# Fitting a nanobody to a helix on a DUF4160 protein

The surface this nanobody covers is mostly one face of a helix, with neighboring strand and loop residues along its edge. It belongs to a DUF4160 domain-containing protein from Cyanophyceae. Lysines and an aspartate cluster at one end, while alanine, cysteine and isoleucine form a less polar stretch farther along.

Target sequence: MPTIWREDGFEIRVNPNDHEPAHVHVFKSGGELKVQIQGDVSPLINWGMKDKDAAKACILVNKCRKQLLKAWEDIHG

Starting nanobody, numbered sequentially along the chain: QVQLVESGGGSVQAGGSLRLSCAASGRIDGDYIFAWFRQAPGKERENVAVIDGDGSSTYYAESVKGRFTISRDNAKNTVYLQMNSLKPEDTAVYYCAAVDMYSDDDDDDSDFDYWGQGTQVTVSS

The two are predicted to dock like this:
């Protein structure tokens, strides 16, 4: 699962084996957050990410949404 | 030293609208992310909406997308939640919360830095 963005201790990854709708996996401090990026950004599944980190992660994903969508499309065809 | 005070809660019929306000007072240093949370009786607290320090980036829980809008007026240090098309499942105590964007607190129990006391929203069918 390649990391496509790093910022503020977050790592954003795209899984080549995942299916639409487009989404990313955000990692920080042992927590993971699955975030949809097709359309409006929304958190889908939280695996142990603290509420404050999840809020920061979604803000970051939203700011980078165009770049993240491009990376999704490049990886999935 | 930062105090958050919610207002605007109340009772409304399903399909109605309410606007919540969160006035921040005290010393606000740094870039704060503001969020609205809600907690219904017997349920876990959930994040409803988030707005960054300059208001340029927002996000919403899936359950409220298209119905709720978060905004802020930095001149007044006030954050708003406009709630439209309200449903009975929106009934909850709504809390305003704030966290410094760059605080990376190492404490195990750390959460948002500041919380309001909450305002009740009741939506009747």
């Amino acid at each position: 699962m390649p990391t496509i963005w790093r910022e503020d201790g977050f790592e954003i990854r795209v899984n080549p084996n995942d299916h639409e709708p487009a989404h990313v996996h955000v990692f920080k401090s042992g927590g993971e957050l699955k975030v949809q990026i097709q359309g409006d950004v929304s958190p889908l599944i939280n695996w142990g990410m603290k509420d404050k980190d999840a809020a920061k992660a979604c803000i970051l994903v939203n700011k980078c949404r165009k770049q993240l969508l491009k990376a999704w499309e490049d990886i999935h065809g | 030293q930062v105090q958050l005070v919610e207002s605007g809660g109340g009772s409304v019929q399903a399909g109605g609208s309410l606007r919540l306000s969160c006035a921040a007072s005290g010393r606000i240093d740094g870039d704060y992310i503001f969020a609205w949370f809600r907690q219904a009786p017997g349920k876990e607290r959930e994040n409803v909406a988030v707005i960054d320090g300059d208001g340029s980036s927002t996000y919403y829980a899936e359950s409220v997308k298209g119905r709720f809008t978060i905004s802020r007026d930095n001149a007044k240090n006030t954050v708003y939640l406009q709630m439209n098309s309200l449903k009975p499942e929106d009934t909850a105590v709504y809390y305003c919360a704030a966290v410094d964007m760059y605080s990376d607190d190492d404490d195990d129990d750390s959460d948002f830095d500041y919380w309001g006391q909450g305002t009740q929203v009741t939506v009747s069918s």

At the outset, the binder's CDR2 loop lies against target Ala55, Cys58, Ile59 and Asn62. Its aspartate-rich CDR3 loop meets target Asp51, Lys52 and Lys56.

All structures and binding effects here are computed, and none has been tested experimentally. Each trial makes one or more swaps in the parent, meaning the best design so far, and only a predicted improvement is carried forward.

## Trial 1: Binder position 58

Isoleucine in place of Thr58 has essentially no predicted effect on binding. Either side chain only grazes target Asn62, so the extra hydrophobic surface probably has little to rest against.

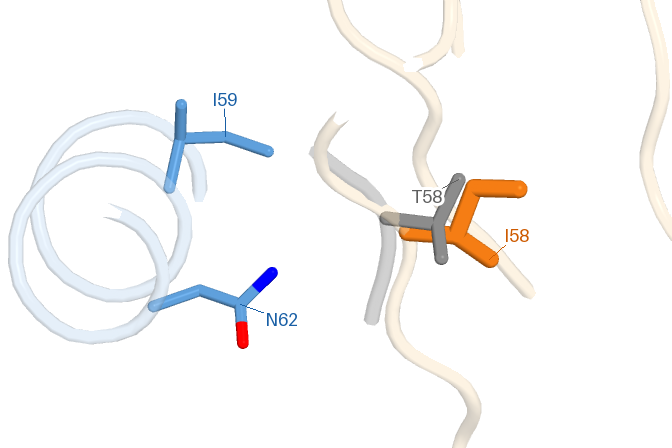
Isoleucine (orange) in place of Thr58 (gray), with target Ile59 and Asn62 (blue). Only one of the repeated predictions is pictured each time, with dashes for its possible hydrogen bonds; some don't hold up in repeat predictions, and the text doesn't count them.

## Trial 2: Binder positions 52, 104 and 112

Asparagine in place of Asp52, serine in place of Asp104 and leucine in place of Phe112 are together predicted to reduce affinity. In the parent, Asp52 rests on target Ile59, Phe112 covers target Asp51, Lys52 and Ala55, and Asp104 has no lasting contact. The variant cannot be placed reliably on the target, leaving the responsible swap unknown.

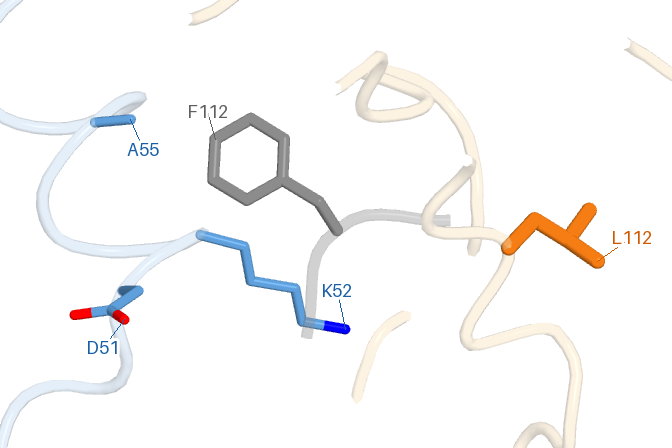
Leucine in place of Phe112, overlaid on the parent's pose, with target Asp51, Lys52 and Ala55.

## Trial 3: Binder positions 99 and 103

With glutamate in place of Val99 and proline in place of Ser103, the nanobody is expected to be a weaker binder. Val99 sits against target Lys52 in the parent, and Ser103 brushes target Lys56. The new binding geometry is uncertain. Adding charge at a packed position or constraining the loop with proline could each be costly.

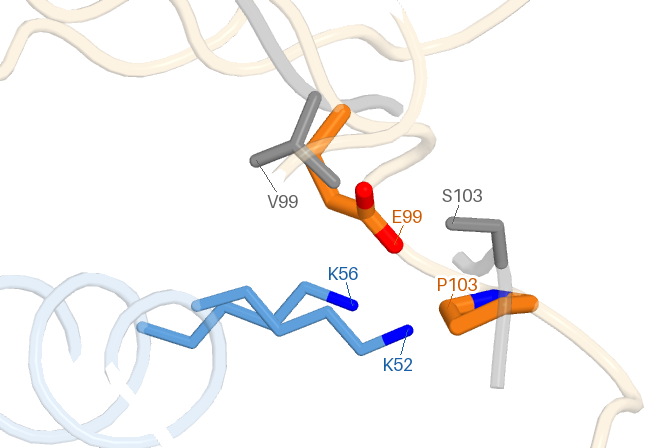
Glutamate in place of Val99 and proline in place of Ser103, with target Lys52 and Lys56.

## Trial 4: Binder position 110

The variant with aspartate in place of Ser110 is modeled as neither stronger nor weaker than the parent. Serine skims target Lys50 and Lys52, whereas aspartate settles against Lys50. Opposite charges on an exposed surface may gain little because water already solvates them well.

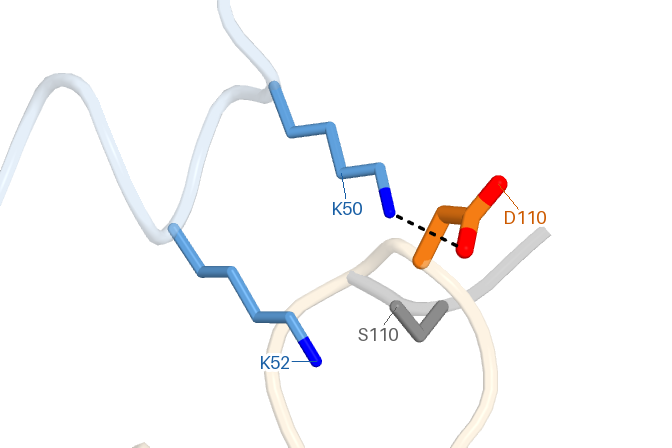
Aspartate in place of Ser110, with target Lys50 and Lys52.

## Trial 5: Binder position 107

Tyrosine in place of Asp107 leaves the computed interaction about as strong as before. The aspartate just reaches target Lys50, and the ring finds no steady partner. Binder Asp111 gains hydrogen bonds to the backbone of target Asp51 and Lys52, without evident net benefit.

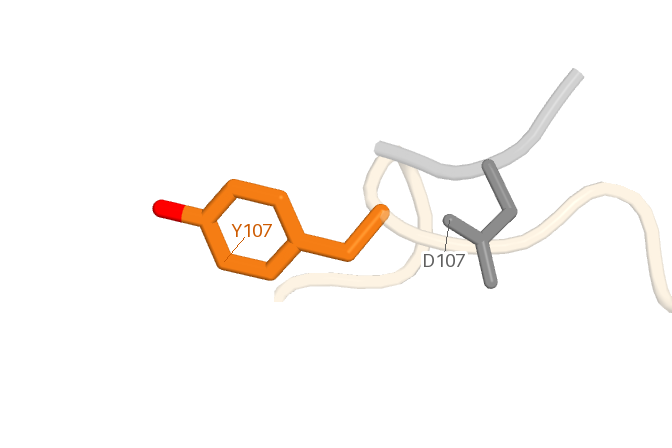
Tyrosine in place of Asp107, with the parent overlaid on the new pose and no target residue close enough to draw.

## Trial 6: Binder positions 57, 59 and 101

If the binder takes lysine in place of Ser57, leucine in place of Tyr59 and arginine in place of Met101, binding is predicted to weaken. In the parent, Ser57 touches target Ile59 and hydrogen-bonds to Asn62, Tyr59 covers target Pro43, Ala55 and Cys58, and the Met101 backbone bonds to target Lys56. No dependable arrangement emerges for the variant. The added positive charges may suit this lysine-bearing surface poorly.

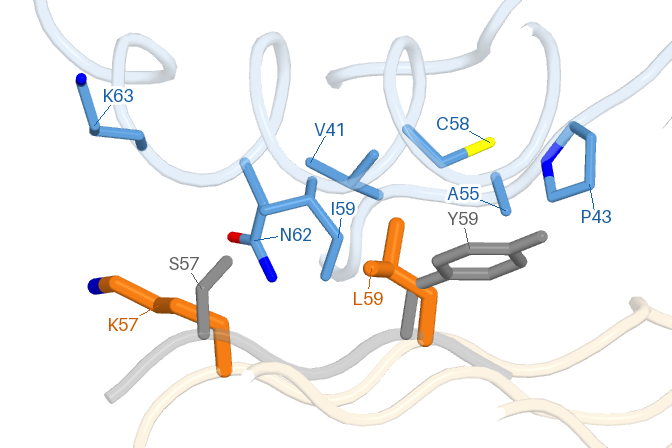
Leucine in place of Tyr59 and lysine in place of Ser57, with target residues including Pro43, Ala55, Ile59 and Asn62.

## Trial 7: Binder position 57

Isoleucine in place of Ser57 has a favorable predicted effect on binding. It gives up serine's hydrogen bond to target Asn62 but lies against Ile59, Asn62 and Lys63, while binder Ile33 also reaches target Ile59. Covering this part of the helix appears to be worth more than the polar bond. This variant becomes the parent.

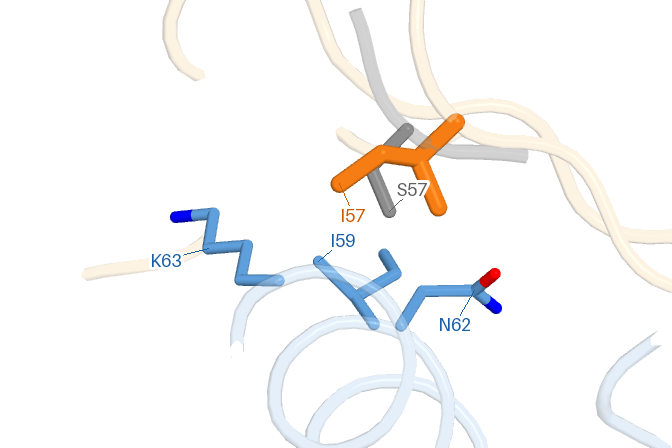
Isoleucine in place of Ser57, with target Ile59, Asn62 and Lys63.

## Trial 8: Binder position 109

Asparagine in place of Asp109 is predicted to preserve affinity. Previously without a stable contact, the position now hydrogen-bonds through its backbone to target Lys52. Binder Asp105 gains a salt bridge to target Lys28, while binder Met101 loses its packing against target Lys56. These and other loop adjustments may cancel out.

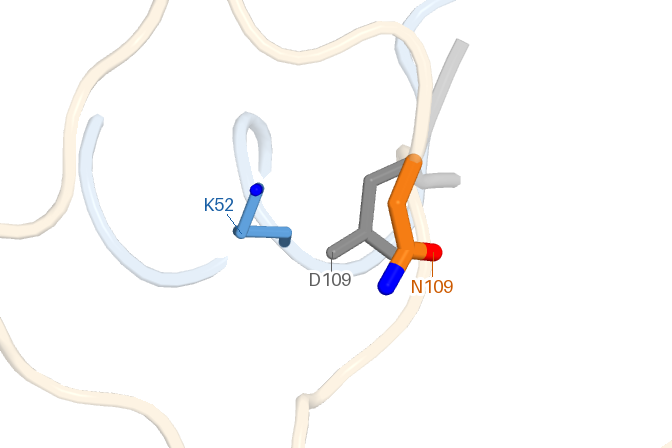
Asparagine in place of Asp109, with target Lys52.

## Trial 9: Binder position 59

Leucine in place of Tyr59 gives an equally effective binder in the model. Its partners shift from target Pro43, Ala55 and Cys58 to Val41, Cys58 and Ile59, apparently trading one nonpolar patch for another. This hints that leucine alone does not explain trial 6, although the parent differs. Tyr59 stays.

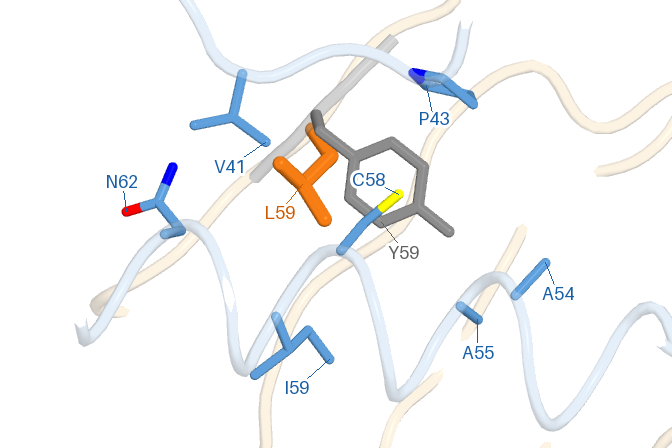
Leucine in place of Tyr59, with target residues including Val41, Pro43, Ala55, Cys58 and Ile59.

## Trial 10: Binder positions 33 and 110

The variant with leucine in place of Ile33 and glycine in place of Ser110 is expected to bind about as well as the parent. In CDR1, Leu33 keeps target Lys56 and Ile59 and adds Ala55, which binder Val50 lets go. Gly110 forms backbone hydrogen bonds with target Asp51 and Lys52, where serine makes only glancing contact. Glycine's flexibility may offset those bonds.

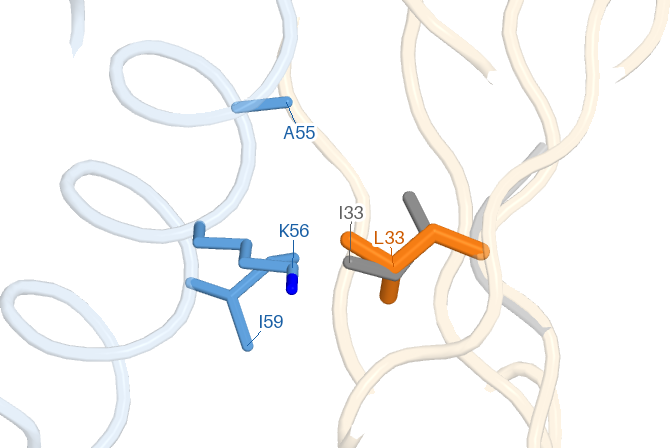
Leucine in place of Ile33, with target Ala55, Lys56 and Ile59.

## Trial 11: Binder position 57

Leucine in place of Ile57 makes the predicted interaction stronger. The side chain keeps target Ile59 and Asn62, leaves Lys63 and reaches Val41 and Cys58. Binder Tyr59 also gains a hydrogen bond to the backbone of target Ala55, though some contacts elsewhere lapse. Leucine and isoleucine are the same size, so the benefit probably comes from shape: leucine branches farther from the backbone. Leu57 is carried forward.

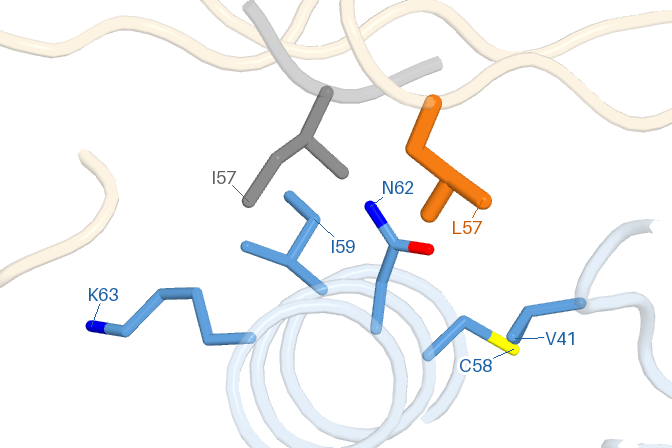
Leucine in place of Ile57, with target Val41, Cys58, Ile59, Asn62 and Lys63.

## Trial 12: Binder positions 57 and 109

With tyrosine in place of both Leu57 and Asp109, binding is expected to improve. Tyr57 covers the same target residues as leucine, Val41, Cys58, Ile59 and Asn62, perhaps more fully. Tyr109 lightly touches target Lys50, where aspartate has no regular partner. Either swap could supply the gain, and both enter the parent.

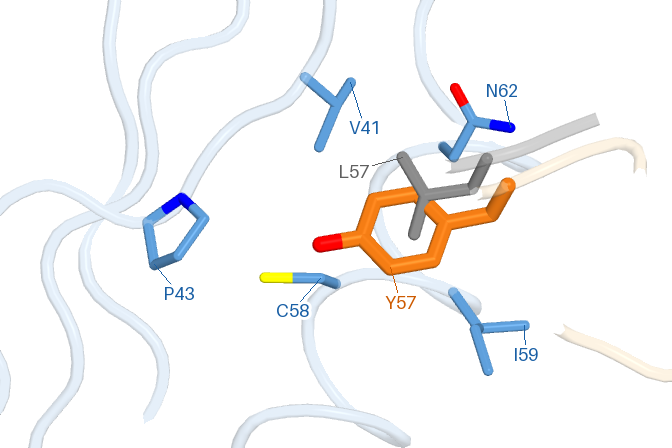
Tyrosine in place of Leu57, with target Val41, Pro43, Cys58, Ile59 and Asn62.

## Trial 13: Binder positions 107, 110 and 112

Glutamate in place of Asp107, alanine in place of Ser110 and aspartate in place of Phe112 have a strongly unfavorable predicted effect. None of the new residues holds a target contact. Phe112's packing against target Asp51 and Lys52 disappears, as does binder Asp111's bond to the Asp51 backbone. Losing the ring is a plausible cause, since the other positions contribute little contact in the parent, but this trial does not isolate it.

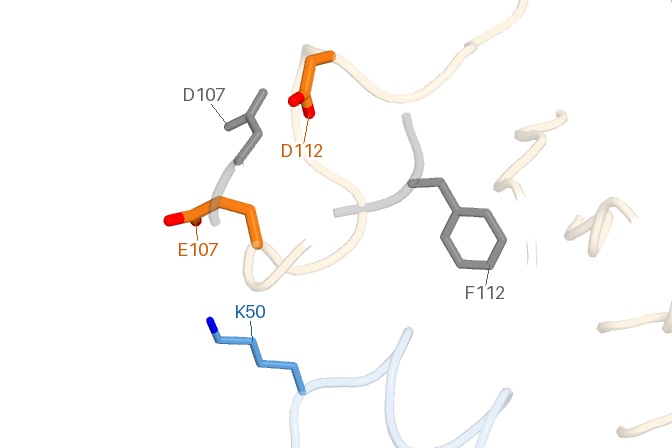
Aspartate in place of Phe112 and glutamate in place of Asp107, with target Lys50 and the parent overlaid on the new pose.

## Trial 14: Binder positions 57 and 103

Arginine in place of Tyr57 and glycine in place of Ser103 are predicted to reduce affinity sharply. The swaps remove the ring lying on target Val41, Cys58 and Ile59 and a serine that hydrogen-bonds to target Lys56. No convincing bound structure results. Charge on a nonpolar patch and a looser CDR3 could both contribute.

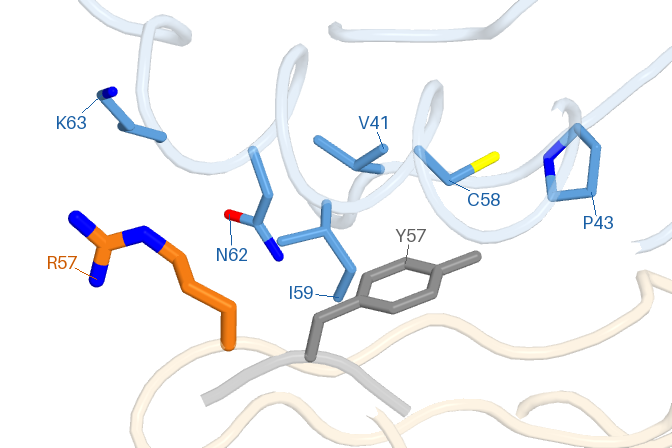
Arginine in place of Tyr57, with target residues including Val41, Cys58, Ile59 and Asn62.

## Trial 15: Binder positions 58, 105 and 108

Serine in place of both Thr58 and Asp105, with glutamate in place of Asp108, gives a stronger binder in the model. Position 105 goes from brushing target Lys52 to bonding with it through the binder backbone. Position 108 loses such a bond to target Lys50, and position 58 has no steady contact either way. Binder Tyr57 and Tyr59 gain hydrogen bonds to the backbones of target Val41 and Ala55, respectively. The loops may simply seat better, with no single swap clearly responsible. All three are kept.

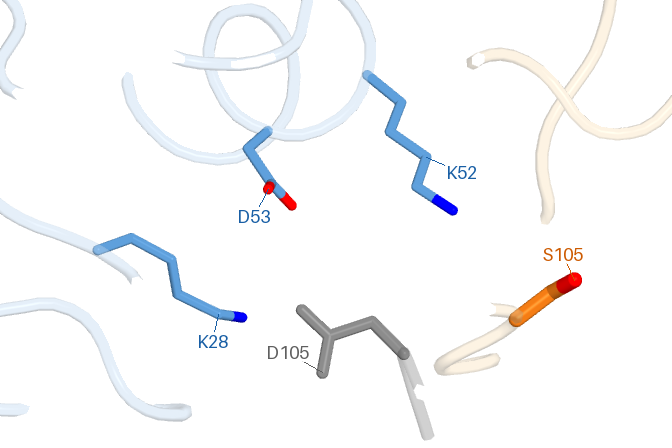
Serine in place of Asp105, with target Lys28, Lys52 and Asp53.

## Trial 16: Binder position 57

The variant with threonine in place of Tyr57 is predicted to bind far more weakly than the parent. Threonine retains target Ile59 and Asn62 but loses Val41 and Cys58, including the hydrogen bond to the Val41 backbone, and the binder shifts. This lone swap suggests that reaching across the whole patch matters.

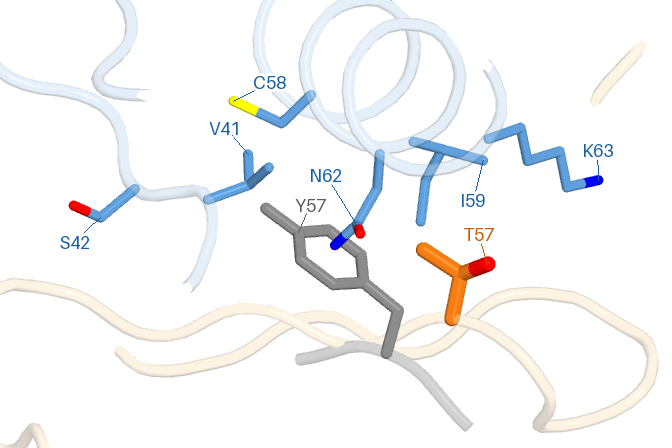
Threonine in place of Tyr57, with target residues including Val41, Cys58, Ile59 and Asn62.

## Trial 17: Binder position 111

Glutamate in place of Asp111 makes the computed interaction weaker. Despite the nearby negative charge of target Asp51, aspartate nestles against Lys50, Asp51 and Lys52 and hydrogen-bonds to the backbone of the latter two. Glutamate merely skims Lys52. Since the charge is unchanged, the extra length probably spoils the fit.

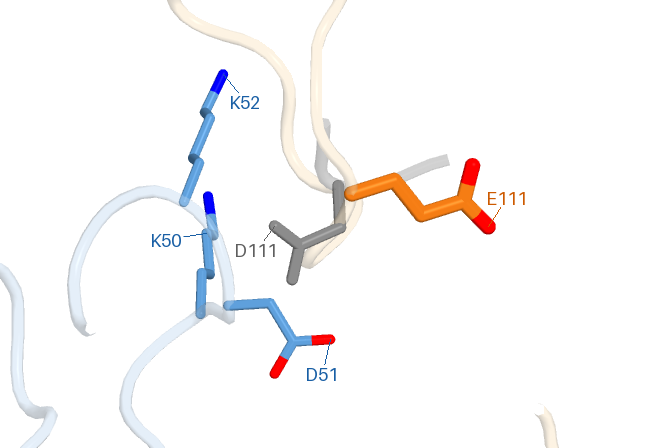
Glutamate in place of Asp111, with target Lys50, Asp51 and Lys52.

## Trial 18: Binder positions 57 and 112

If leucine goes in place of both Tyr57 and Phe112, binding is expected to weaken greatly. The parent's rings rest at opposite ends of the site, Tyr57 around target Val41 and Ile59 and Phe112 on target Asp51 and Lys52. Without them, the binder's placement is unresolved. Leu57 is accommodated in trial 11, which casts suspicion on Leu112 or on the combination.

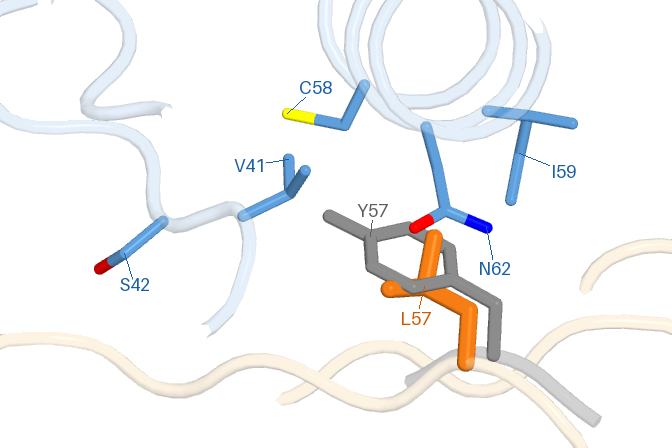
Leucine in place of Tyr57, with target Val41, Ser42, Cys58, Ile59 and Asn62.

## Trial 19: Binder position 112

Isoleucine in place of Phe112 has an unfavorable predicted effect on binding. It still meets target Asp51 and Lys52, but binder Val50 loses target Ala55, and binder Met101 loses its packing against target Lys56 and Ile59. The ring may help support the surrounding interface in a way that a smaller hydrophobic group cannot.

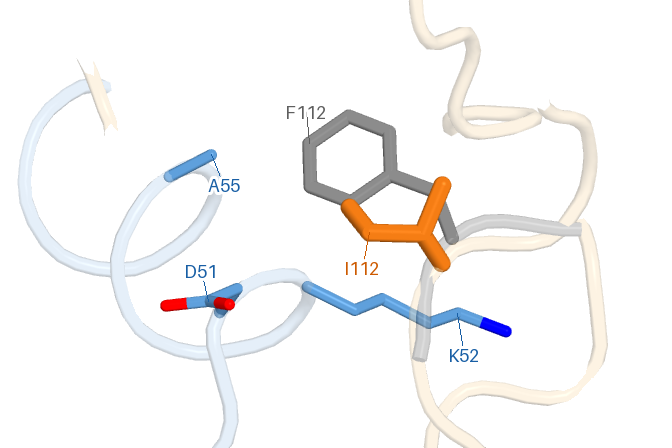
Isoleucine in place of Phe112, with target Asp51, Lys52 and Ala55.

## What this target wants from a binder

The best design comes from trial 15 and is predicted to bind far better than the start, with a confidently modeled interface. Its new residues are Tyr57, Ser58, Ser105, Glu108 and Tyr109.

Final sequence: QVQLVESGGGSVQAGGSLRLSCAASGRIDGDYIFAWFRQAPGKERENVAVIDGDGSYSYYAESVKGRFTISRDNAKNTVYLQMNSLKPEDTAVYYCAAVDMYSDSDDEYSDFDYWGQGTQVTVSS

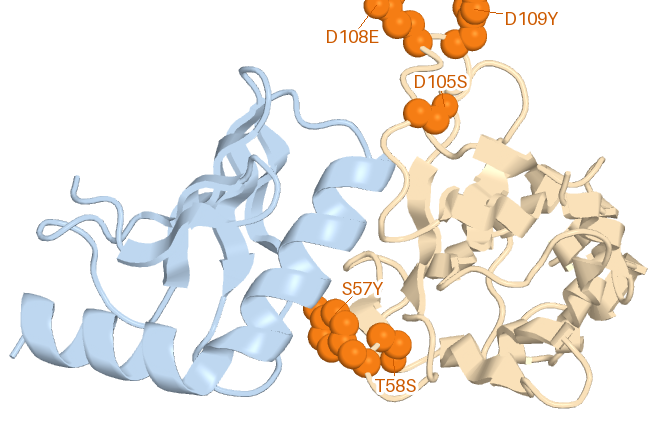
The final complex, with the target in pale blue, the binder in pale orange and side chains that differ from the start as orange spheres.

The predictions favor a large, uncharged side chain at binder position 57 that spans target Val41, Cys58, Ile59 and Asn62. Isoleucine improves on serine, leucine improves on isoleucine, and the best design's tyrosine also bonds to the target backbone. Nearby, binder positions 33 and 59 supply nonpolar packing along the helix, and both appear to tolerate leucine.

At the charged end, the models favor a short aspartate at binder position 111 to meet the backbone of target Asp51 and Lys52, with phenylalanine beside it at 112. Binder positions 107, 109 and 110 look more permissive, and extra polar contacts there do not necessarily help.

The predictions argue against shrinking binder residue 57, lengthening Asp111 or replacing the Phe112 ring with a smaller side chain. Positive charge at position 57 also looks risky, though it appears only alongside other swaps.